Biochemist: A phenylalanine in one of the target's loops offers a binder an aromatic ring to settle against. The target is a lactadherin-like protein from stony corals (Scleractinia), possibly just one domain, and the design is a 63-residue minibinder.

Target: TNISGILAGDWDFSARNARLYQEDNFIRRRIGGWCAQHQDSNQWLQVDLGKIKFVTAVATQGRDKFFEHVKSYELAFSKDGHRWNHYKENGRTRILQGNCDNFTPVVNRLIRPIQARFVRFYPRTYNNICMRVEIYGCSRQKGYEKRKHQFLCMDCYRKRR

Starting design: EPLRVRLPNGRLIFYSLRDLVIYYAILSERIAREPDGAQRDYERRARAAVEAFAREHGLSLRA

Modelled complex:
Amino acid sequence: TNISGILAGDWDFSARNARLYQEDNFIRRRIGGWCAQHQDSNQWLQVDLGKIKFVTAVATQGRDKFFEHVKSYELAFSKDGHRWNHYKENGRTRILQGNCDNFTPVVNRLIRPIQARFVRFYPRTYNNICMRVEIYGCSRQKGYEKRKHQFLCMDCYRKRR
Amino acid sequence: EPLRVRLPNGRLIFYSLRDLVIYYAILSERIAREPDGAQRDYERRARAAVEAFAREHGLSLRA
């Protein structure tokens, strides 16, 4: 086995590898995860759900096989990709707790469903900005009228593809 | 069958000896270049685990 060509080649750190549980592919030189090109607060990962959905939760995970992960982050939501609303609780932008290691997923449930087509993750603290993510929710907000002061989604998942 | 290398906080799964050897080479390069800290400590532990796995199974980590 000749590893020099594999190590010398360009590796794919792009967002297309950012699926939860994505593994490294050493032959294709693709990492398990997205890693930012720069290590600062101006980086973000955007997920297009394909259409407007009711987002109820997100999950994050660090990079496969390497100790690189986002420790906290903010979310922003958009219906059109141009106008963005940061996720807030009690009138303040919520900094969500992320990962303490590279492999354990952490789920953050939103206090209410958010209508959006696009979701952005803005890393705030990290041990190198790398993440794998998943978005949970449903196509319609069923059950809201059934429980007047709670938002309920159908029992369905929408994974980012 | 996948090669399953144990770590205190999980397992590393490889689908061939070639992949294991590539990973070992990557770890060695990173350990040589990274500053001390939790990331380098993890990399050292992972490399040690790969070495132990190779010894246990009679595998060569040289390409």
């Amino acid at each position: 086995t000749n590893i020099s060509g594999i190590l010398a080649g360009d590796w794919d750190f792009s967002a297309r590898n950012a699926r939860l549980y994505q593994e490294d592919n050493f032959i294709r030189r693709r990492i398990g995860g997205w890693c930012a090109q720069h290590q600062d607060s101006n980086q973000w990962l955007q997920v297009d759900l394909g259409k407007i959905k009711f987002v109820t939760a997100v999950a994050t995970q660090g990079r496969d096989k390497f100790f690189e992960h986002v420790k906290s982050y903010e979310l922003a939501f958009s219906k059109d990709g141009h106008r963005w609303n940061h996720y807030k609780e009690n009138g303040r932008t919520r900094i969500l707790q992320g990962n303490c290691d590279n492999f354990t997923p952490v789920v953050n449930r939103l206090i209410r469903p958010i209508q959006a087509r696009f979701v952005r993750f803005y890393p705030r603290t990290y041990n190198n900005i790398c993440m794998r993510v998943e978005i949970y929710g449903c196509s319609r907000q069923k059950g809201y009228e059934k429980r007047k002061h709670q938002f309920l989604c159908m029992d369905c998942y929408r994974k980012r593809r | 069958e996948p090669l399953r290398v144990r770590l205190p906080n999980g397992r590393l799964i490889f689908y061939s000896l070639r992949d294991l050897v590539i990973y070992y080479a990557i770890l060695s390069e990173r350990i040589a270049r990274e500053p001390d800290g939790a990331q380098r400590d993890y990399e050292r532990r992972a490399r040690a685990a790969v070495e132990a796995f190779a010894r246990e199974h009679g595998l060569s980590l040289r390409a």

Structural biologist: That ring is the target's F26, touched by the binder's second strand and first helix. Every structure and binding outcome here is computed, not measured.

Biochemist: What do the binder mutations V21A, Q39L and A63W do in round one?

Structural biologist: Predicted binding is greatly reduced. Originally, V21 grazes target I3, the terminal A63 rests against it, and Q39 in the second helix hydrogen-bonds to target E68 and N128. Leucine cannot make those bonds, but the variant has no reliable pose and no mutation is isolated.

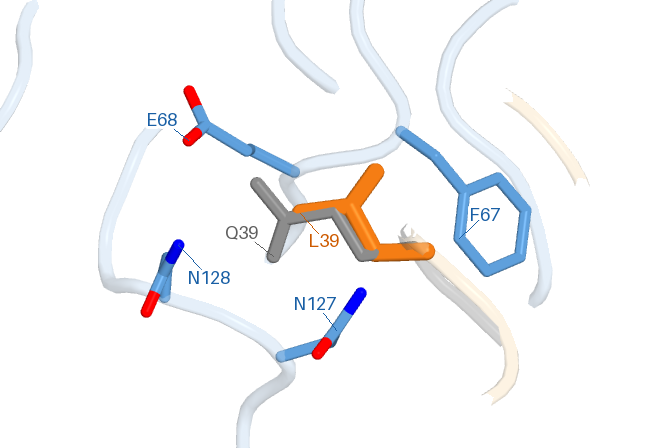
Q39L overlaid on the earlier pose near target F67, E68, N127 and N128, with the old side chain gray, the new orange and target residues blue. Each close-up shows one of several predicted models, with close polar atoms joined by dashes; some don't hold up in repeat predictions, and the text doesn't count them.

Biochemist: Round two brings N9D, Y23D and R30W.

Structural biologist: The variant is predicted to bind far more weakly, with no clear placement. Loop residue N9 normally touches target F103. In the first helix, Y23 meets target F26, K65 and F66, while R30 forms a salt bridge with target E68. Losing the ring or the positive charge could each matter.

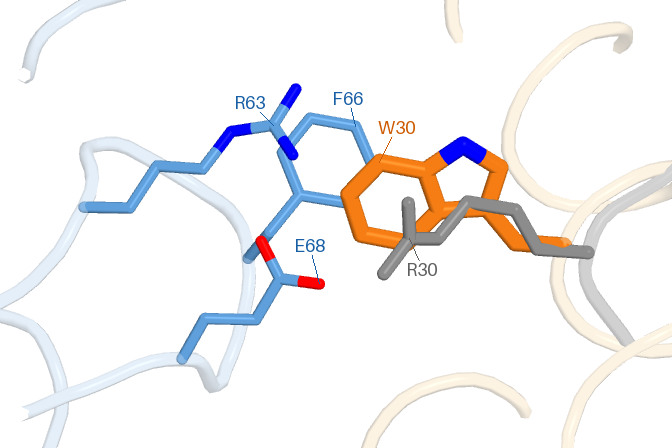
R30W overlaid near target R63, F66 and E68.

Biochemist: And F14Q, D19N and Y42M?

Structural biologist: They are predicted to be strongly deleterious, leaving the pose uncertain. Strand residue F14 and helix residue D19 contact target F26, and Y42 lies against target K65, F66 and F67. Removing two aromatic rings plausibly costs hydrophobic contact.

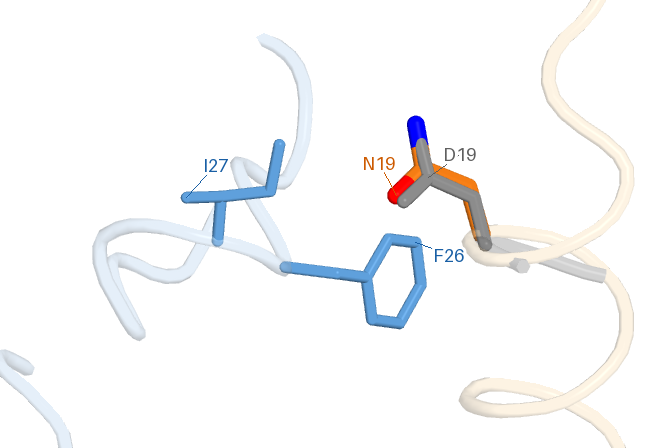
D19N overlaid near target F26 and I27.

Biochemist: What about A63E alone?

Structural biologist: Predicted binding is much weaker, and no dependable complex emerges. Alanine sits against target I3, so a charged side chain may be unwelcome beside that hydrophobic residue.

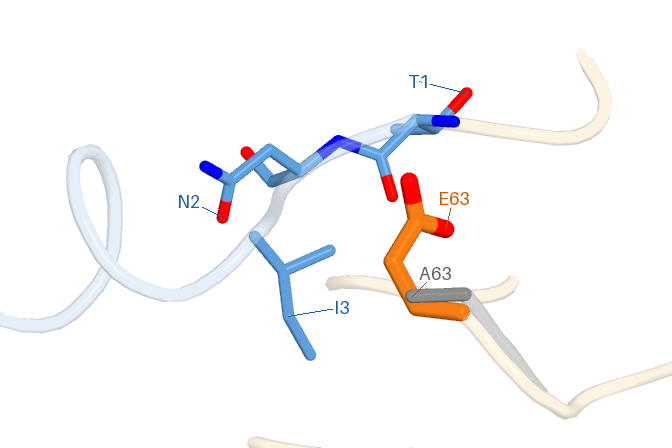
A63E overlaid near target T1, N2 and I3.

Biochemist: Round five is R30S.

Structural biologist: This is expected to be a much weaker binder, with an unresolved pose. Serine can neither replace the salt bridge to target E68 nor reach as far along target F66. Those contacts apparently outweigh arginine's closeness to the like-charged target R63.

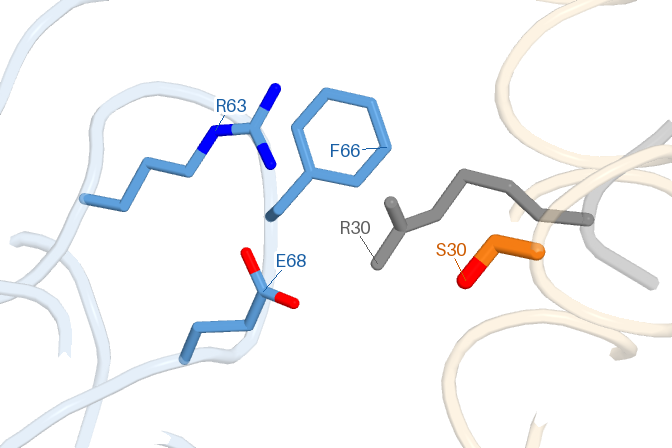
R30S beside target R63, F66 and E68.

Biochemist: How does Y42V fare?

Structural biologist: Predicted binding is sharply reduced, and the binder's position becomes doubtful. Valine is hydrophobic but probably too short to cover target K65, F66 and F67 as tyrosine does from the second helix.

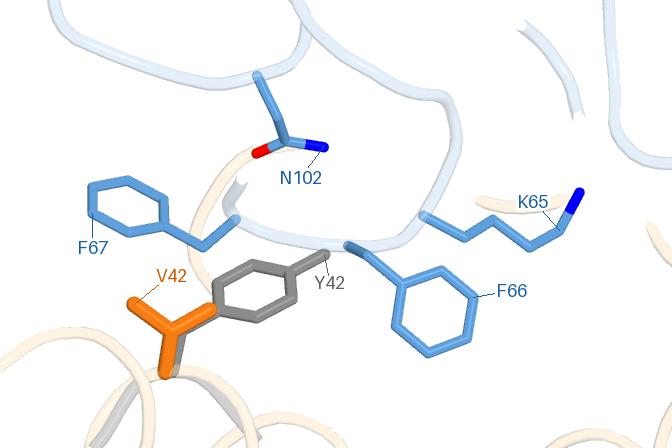
Y42V overlaid near target K65, F66, F67 and N102.

Biochemist: And N9D by itself?

Structural biologist: It is predicted to be highly deleterious, with no trustworthy pose. Aspartate is nearly asparagine's shape, so I suspect the negative charge beside target F103. This mutation could suffice to explain round two.

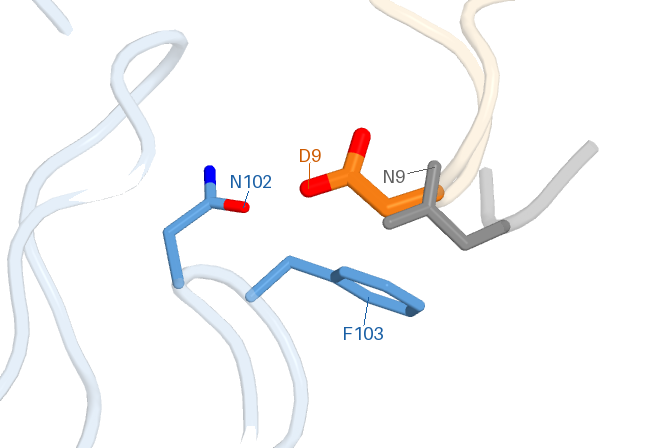
N9D overlaid near target N102 and F103.

Biochemist: Round eight combines D19I, I22V and A38Y.

Structural biologist: Predicted binding is far weaker. In the starting design, D19 touches target F26, I22 nestles among target I3, I6 and F26, and A38 meets target F67. Valine might leave a gap and tyrosine might crowd, but there is no firm pose to check.

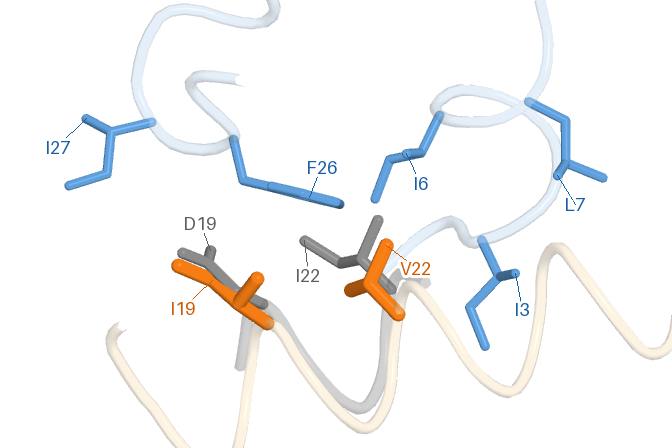
I22V and D19I beside target I3, I6, L7, F26 and I27.

Biochemist: What follows from I13S, Y15F and R30K?

Structural biologist: The design is predicted to bind much more weakly and cannot be placed reliably. Originally, I13 makes a backbone hydrogen bond to target K65, Y15 hydrogen-bonds to target E23, and R30 pairs with target E68. Phenylalanine lacks the hydroxyl and lysine has less reach, though neither is isolated here.

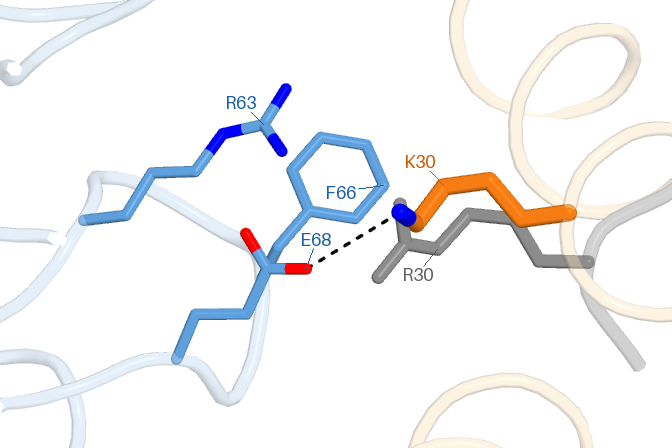
R30K beside target R63, F66 and E68.

Biochemist: Round ten has F14Q, R18Q and Q39H.

Structural biologist: The combination is predicted to be severely deleterious, with no settled pose. It alters F14's contact with target F26 and K65, R18's with target T1, and Q39's bonds to target E68 and N128. Any of these could contribute.

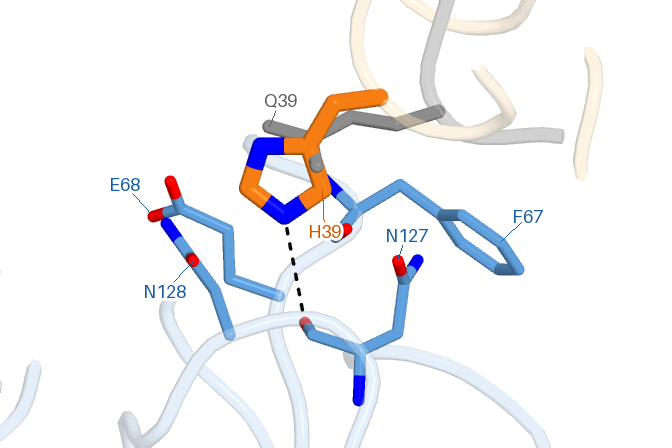
Q39H beside target F67, E68, N127 and N128.

Biochemist: And I22M, Y23I and A25F, all in the first helix?

Structural biologist: Predicted binding is again greatly reduced, and the arrangement is unclear. Y23 normally also hydrogen-bonds to the backbone of target K65, while I22 and, faintly, A25 meet the target's I3 region. The replacements are all hydrophobic, suggesting that shape or that bond matters too.

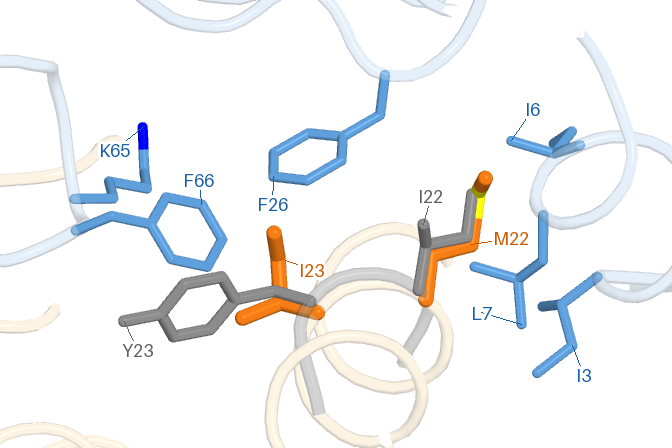
Y23I and I22M overlaid near target I3, I6, L7, F26, K65 and F66.

Biochemist: Round twelve is I13S alone.

Structural biologist: It is predicted to bind far more tightly and becomes the best design so far. Serine keeps the backbone bond to target K65. Binder R18 gains contact with target I27 and a bond to the backbone of target T1. Y15 trades its bond to target E23 for contact with target N25, and Q39 loses its bond to target N128. These shifts don't clearly explain the gain, but round nine's loss now points toward Y15F or R30K.

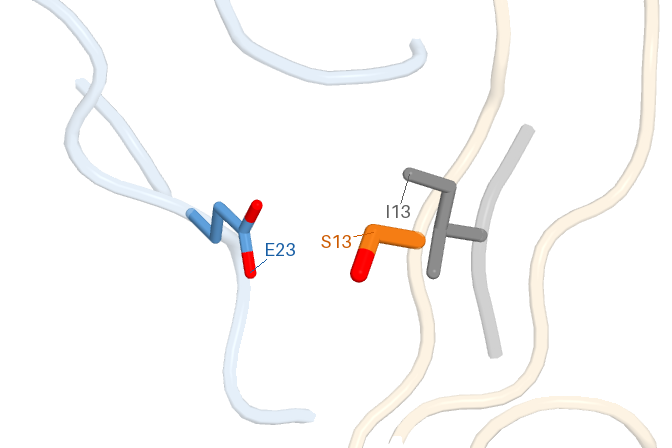
I13S beside target E23.

Biochemist: With S13 carried forward, what does A63N do?

Structural biologist: Predicted binding is essentially unchanged, so A63 stays. Asparagine still touches target I3. A modest, uncharged side chain seems tolerable here, whereas glutamate is costly in the starting design.

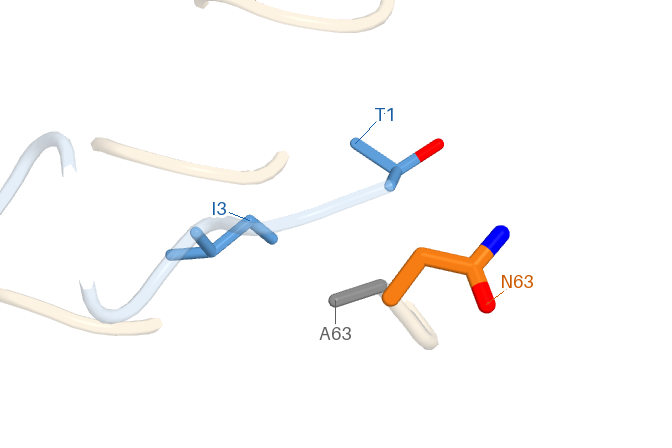
A63N beside target T1 and I3.

Biochemist: What about F14Q, A38S and Y42K?

Structural biologist: This is expected to be a far weaker binder, lacking a credible pose. Polar side chains replace F14 against target F26, A38 against target F67, and Y42, which by now also reaches target N102. Lysine might additionally repel target K65, though the effects are inseparable.

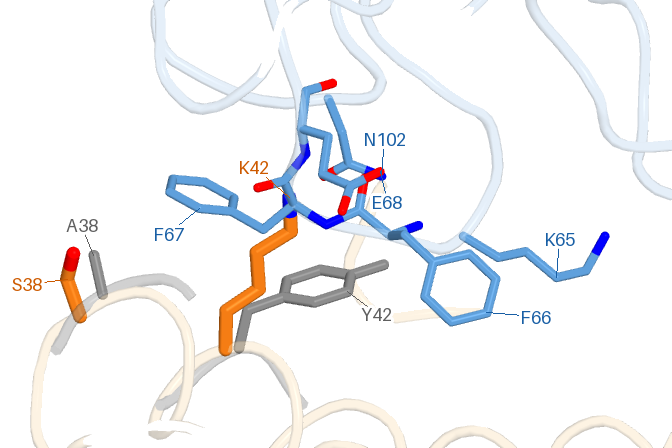
Y42K and A38S overlaid near target K65, F66, F67, E68 and N102.

Biochemist: Round fifteen is Y15F.

Structural biologist: Predicted binding is much weaker, with an indeterminate pose. Only a hydroxyl is removed, so it appears important. Yet in the best design so far, this loop tyrosine touches target N25 without bonding to target E23, so the contacts don't fully explain the loss.

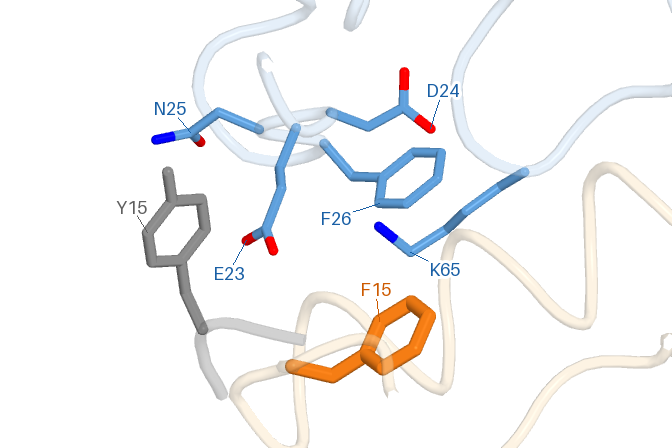
Y15F overlaid near target E23, D24, N25, F26 and K65.

Biochemist: And D19E, E29Q and Q39R?

Structural biologist: Together they are predicted to be beneficial, and all are carried forward. By now D19 contacts target F26 and I27 and hydrogen-bonds to both backbones; E19 keeps the contacts but only the F26 bond. Q29 brushes target L7, where E29 has no steady contact. R39 still lies against target F67 but bonds to target N127 instead of E68. Binder Y15 leaves target N25 and regains its E23 bond, while R18 loses its bond to target T1 and I22 its contact with target I27. Longer side chains may fit better, but no mutation earns individual credit.

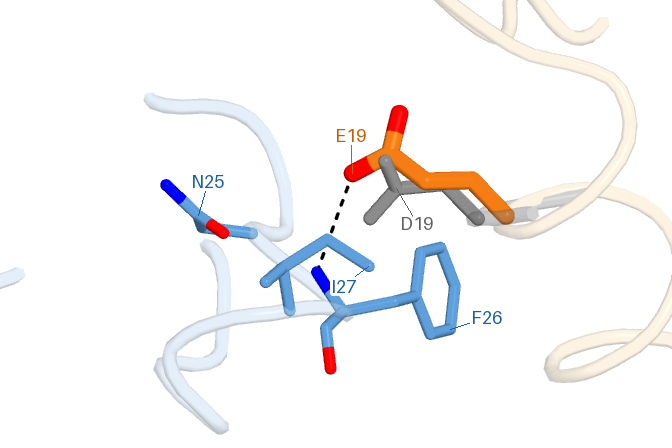
D19E beside target N25, F26 and I27.

Biochemist: Round seventeen adds N9D, L12I and R18M.

Structural biologist: Predicted binding is heavily reduced, with no convincing pose. Beforehand, N9 meets target F103, strand residue L12 meets target K65, and R18 meets target I27. N9D is a suspect, given round seven.

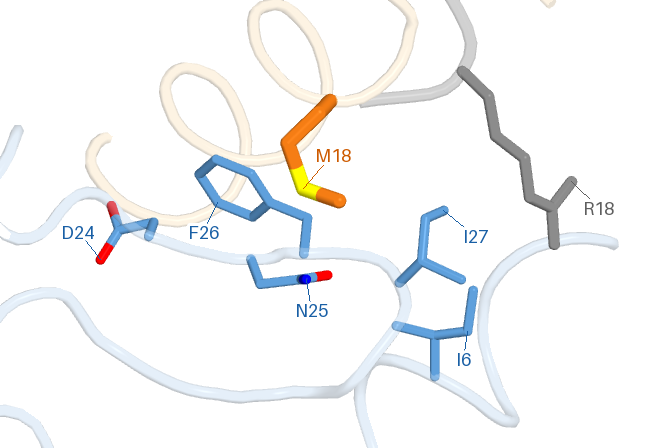
R18M overlaid near target I6, N25, F26 and I27.

Biochemist: What about R18M, D36N and A63N?

Structural biologist: The variant is predicted to bind far more weakly, and its pose shifts. M18 still touches target I27, position 36 has no steady contact before or after, and N63 leaves target I3. Binder E19 loses its bond to target F26 and contact with I27, and A38 leaves target F67. With A63N neutral earlier, R18M or D36N seems likelier to be responsible.

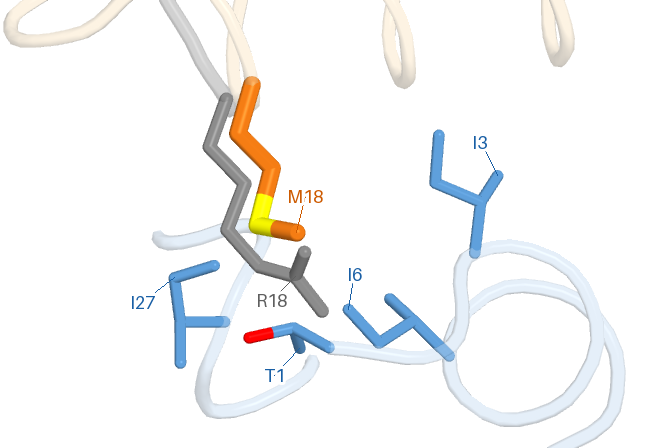
R18M beside target T1, I3, I6 and I27.

Biochemist: And N9D, R18M and A63N?

Structural biologist: A much weaker binder is expected, and its placement is uncertain. The original residues touch target F103, I27 and I3, respectively. Every variant with R18M fares poorly, but N9D could account for this result.

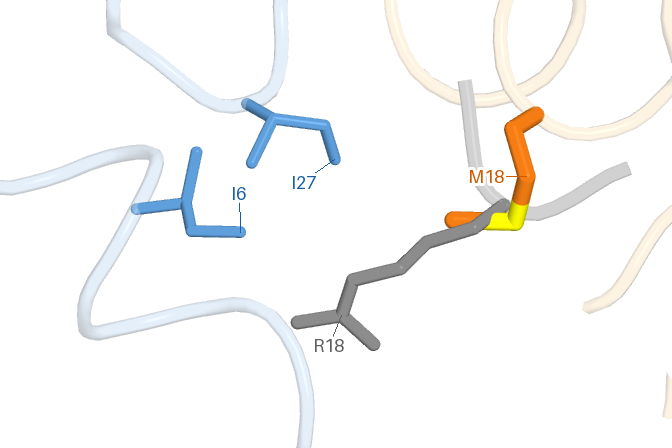
R18M overlaid near target I6 and I27.

Biochemist: Which design is best overall?

Structural biologist: The one from round sixteen, carrying I13S, D19E, E29Q and Q39R. It is predicted to bind far more tightly than the start, with a confidently modelled interface.

Final design: EPLRVRLPNGRLSFYSLRELVIYYAILSQRIAREPDGARRDYERRARAAVEAFAREHGLSLRA

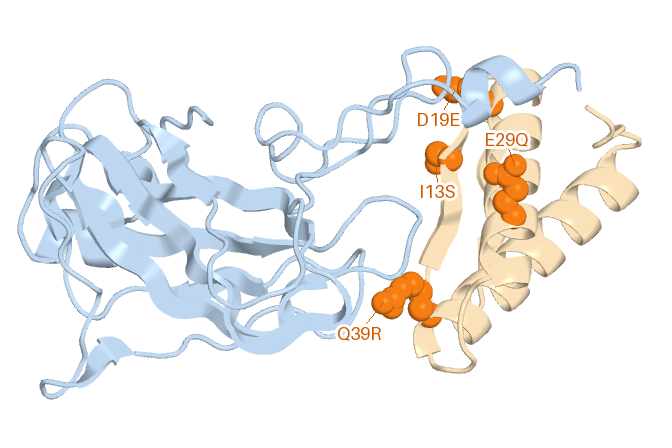
The final complex, with the target pale blue, the binder pale orange and side chains that differ from the start as orange spheres.

Biochemist: So what does this target want from a binder?

Structural biologist: The predictions favor hydrophobic cover for target F26, F66, F67 and the nearby I3, I6 and L7, supplied by binder F14, I22, Y23, I26, A38 and Y42. Of those, only Y42 is changed alone, and its large ring is preferred to valine.

Around that core, they favor serine at binder position 13, with its backbone bonded to target K65, tyrosine at 15 near target E23, and arginine at 30 paired with target E68. E19, Q29 and R39 are favored as a set, with E19 bonding to the backbone of target F26 and R39 to target N127.

They disfavor negative side chains at binder positions 9 and 63, beside target F103 and I3, as well as removing Y15's hydroxyl or shrinking R30 or Y42. The case for keeping R18 is more tentative, because it only ever changes alongside other residues.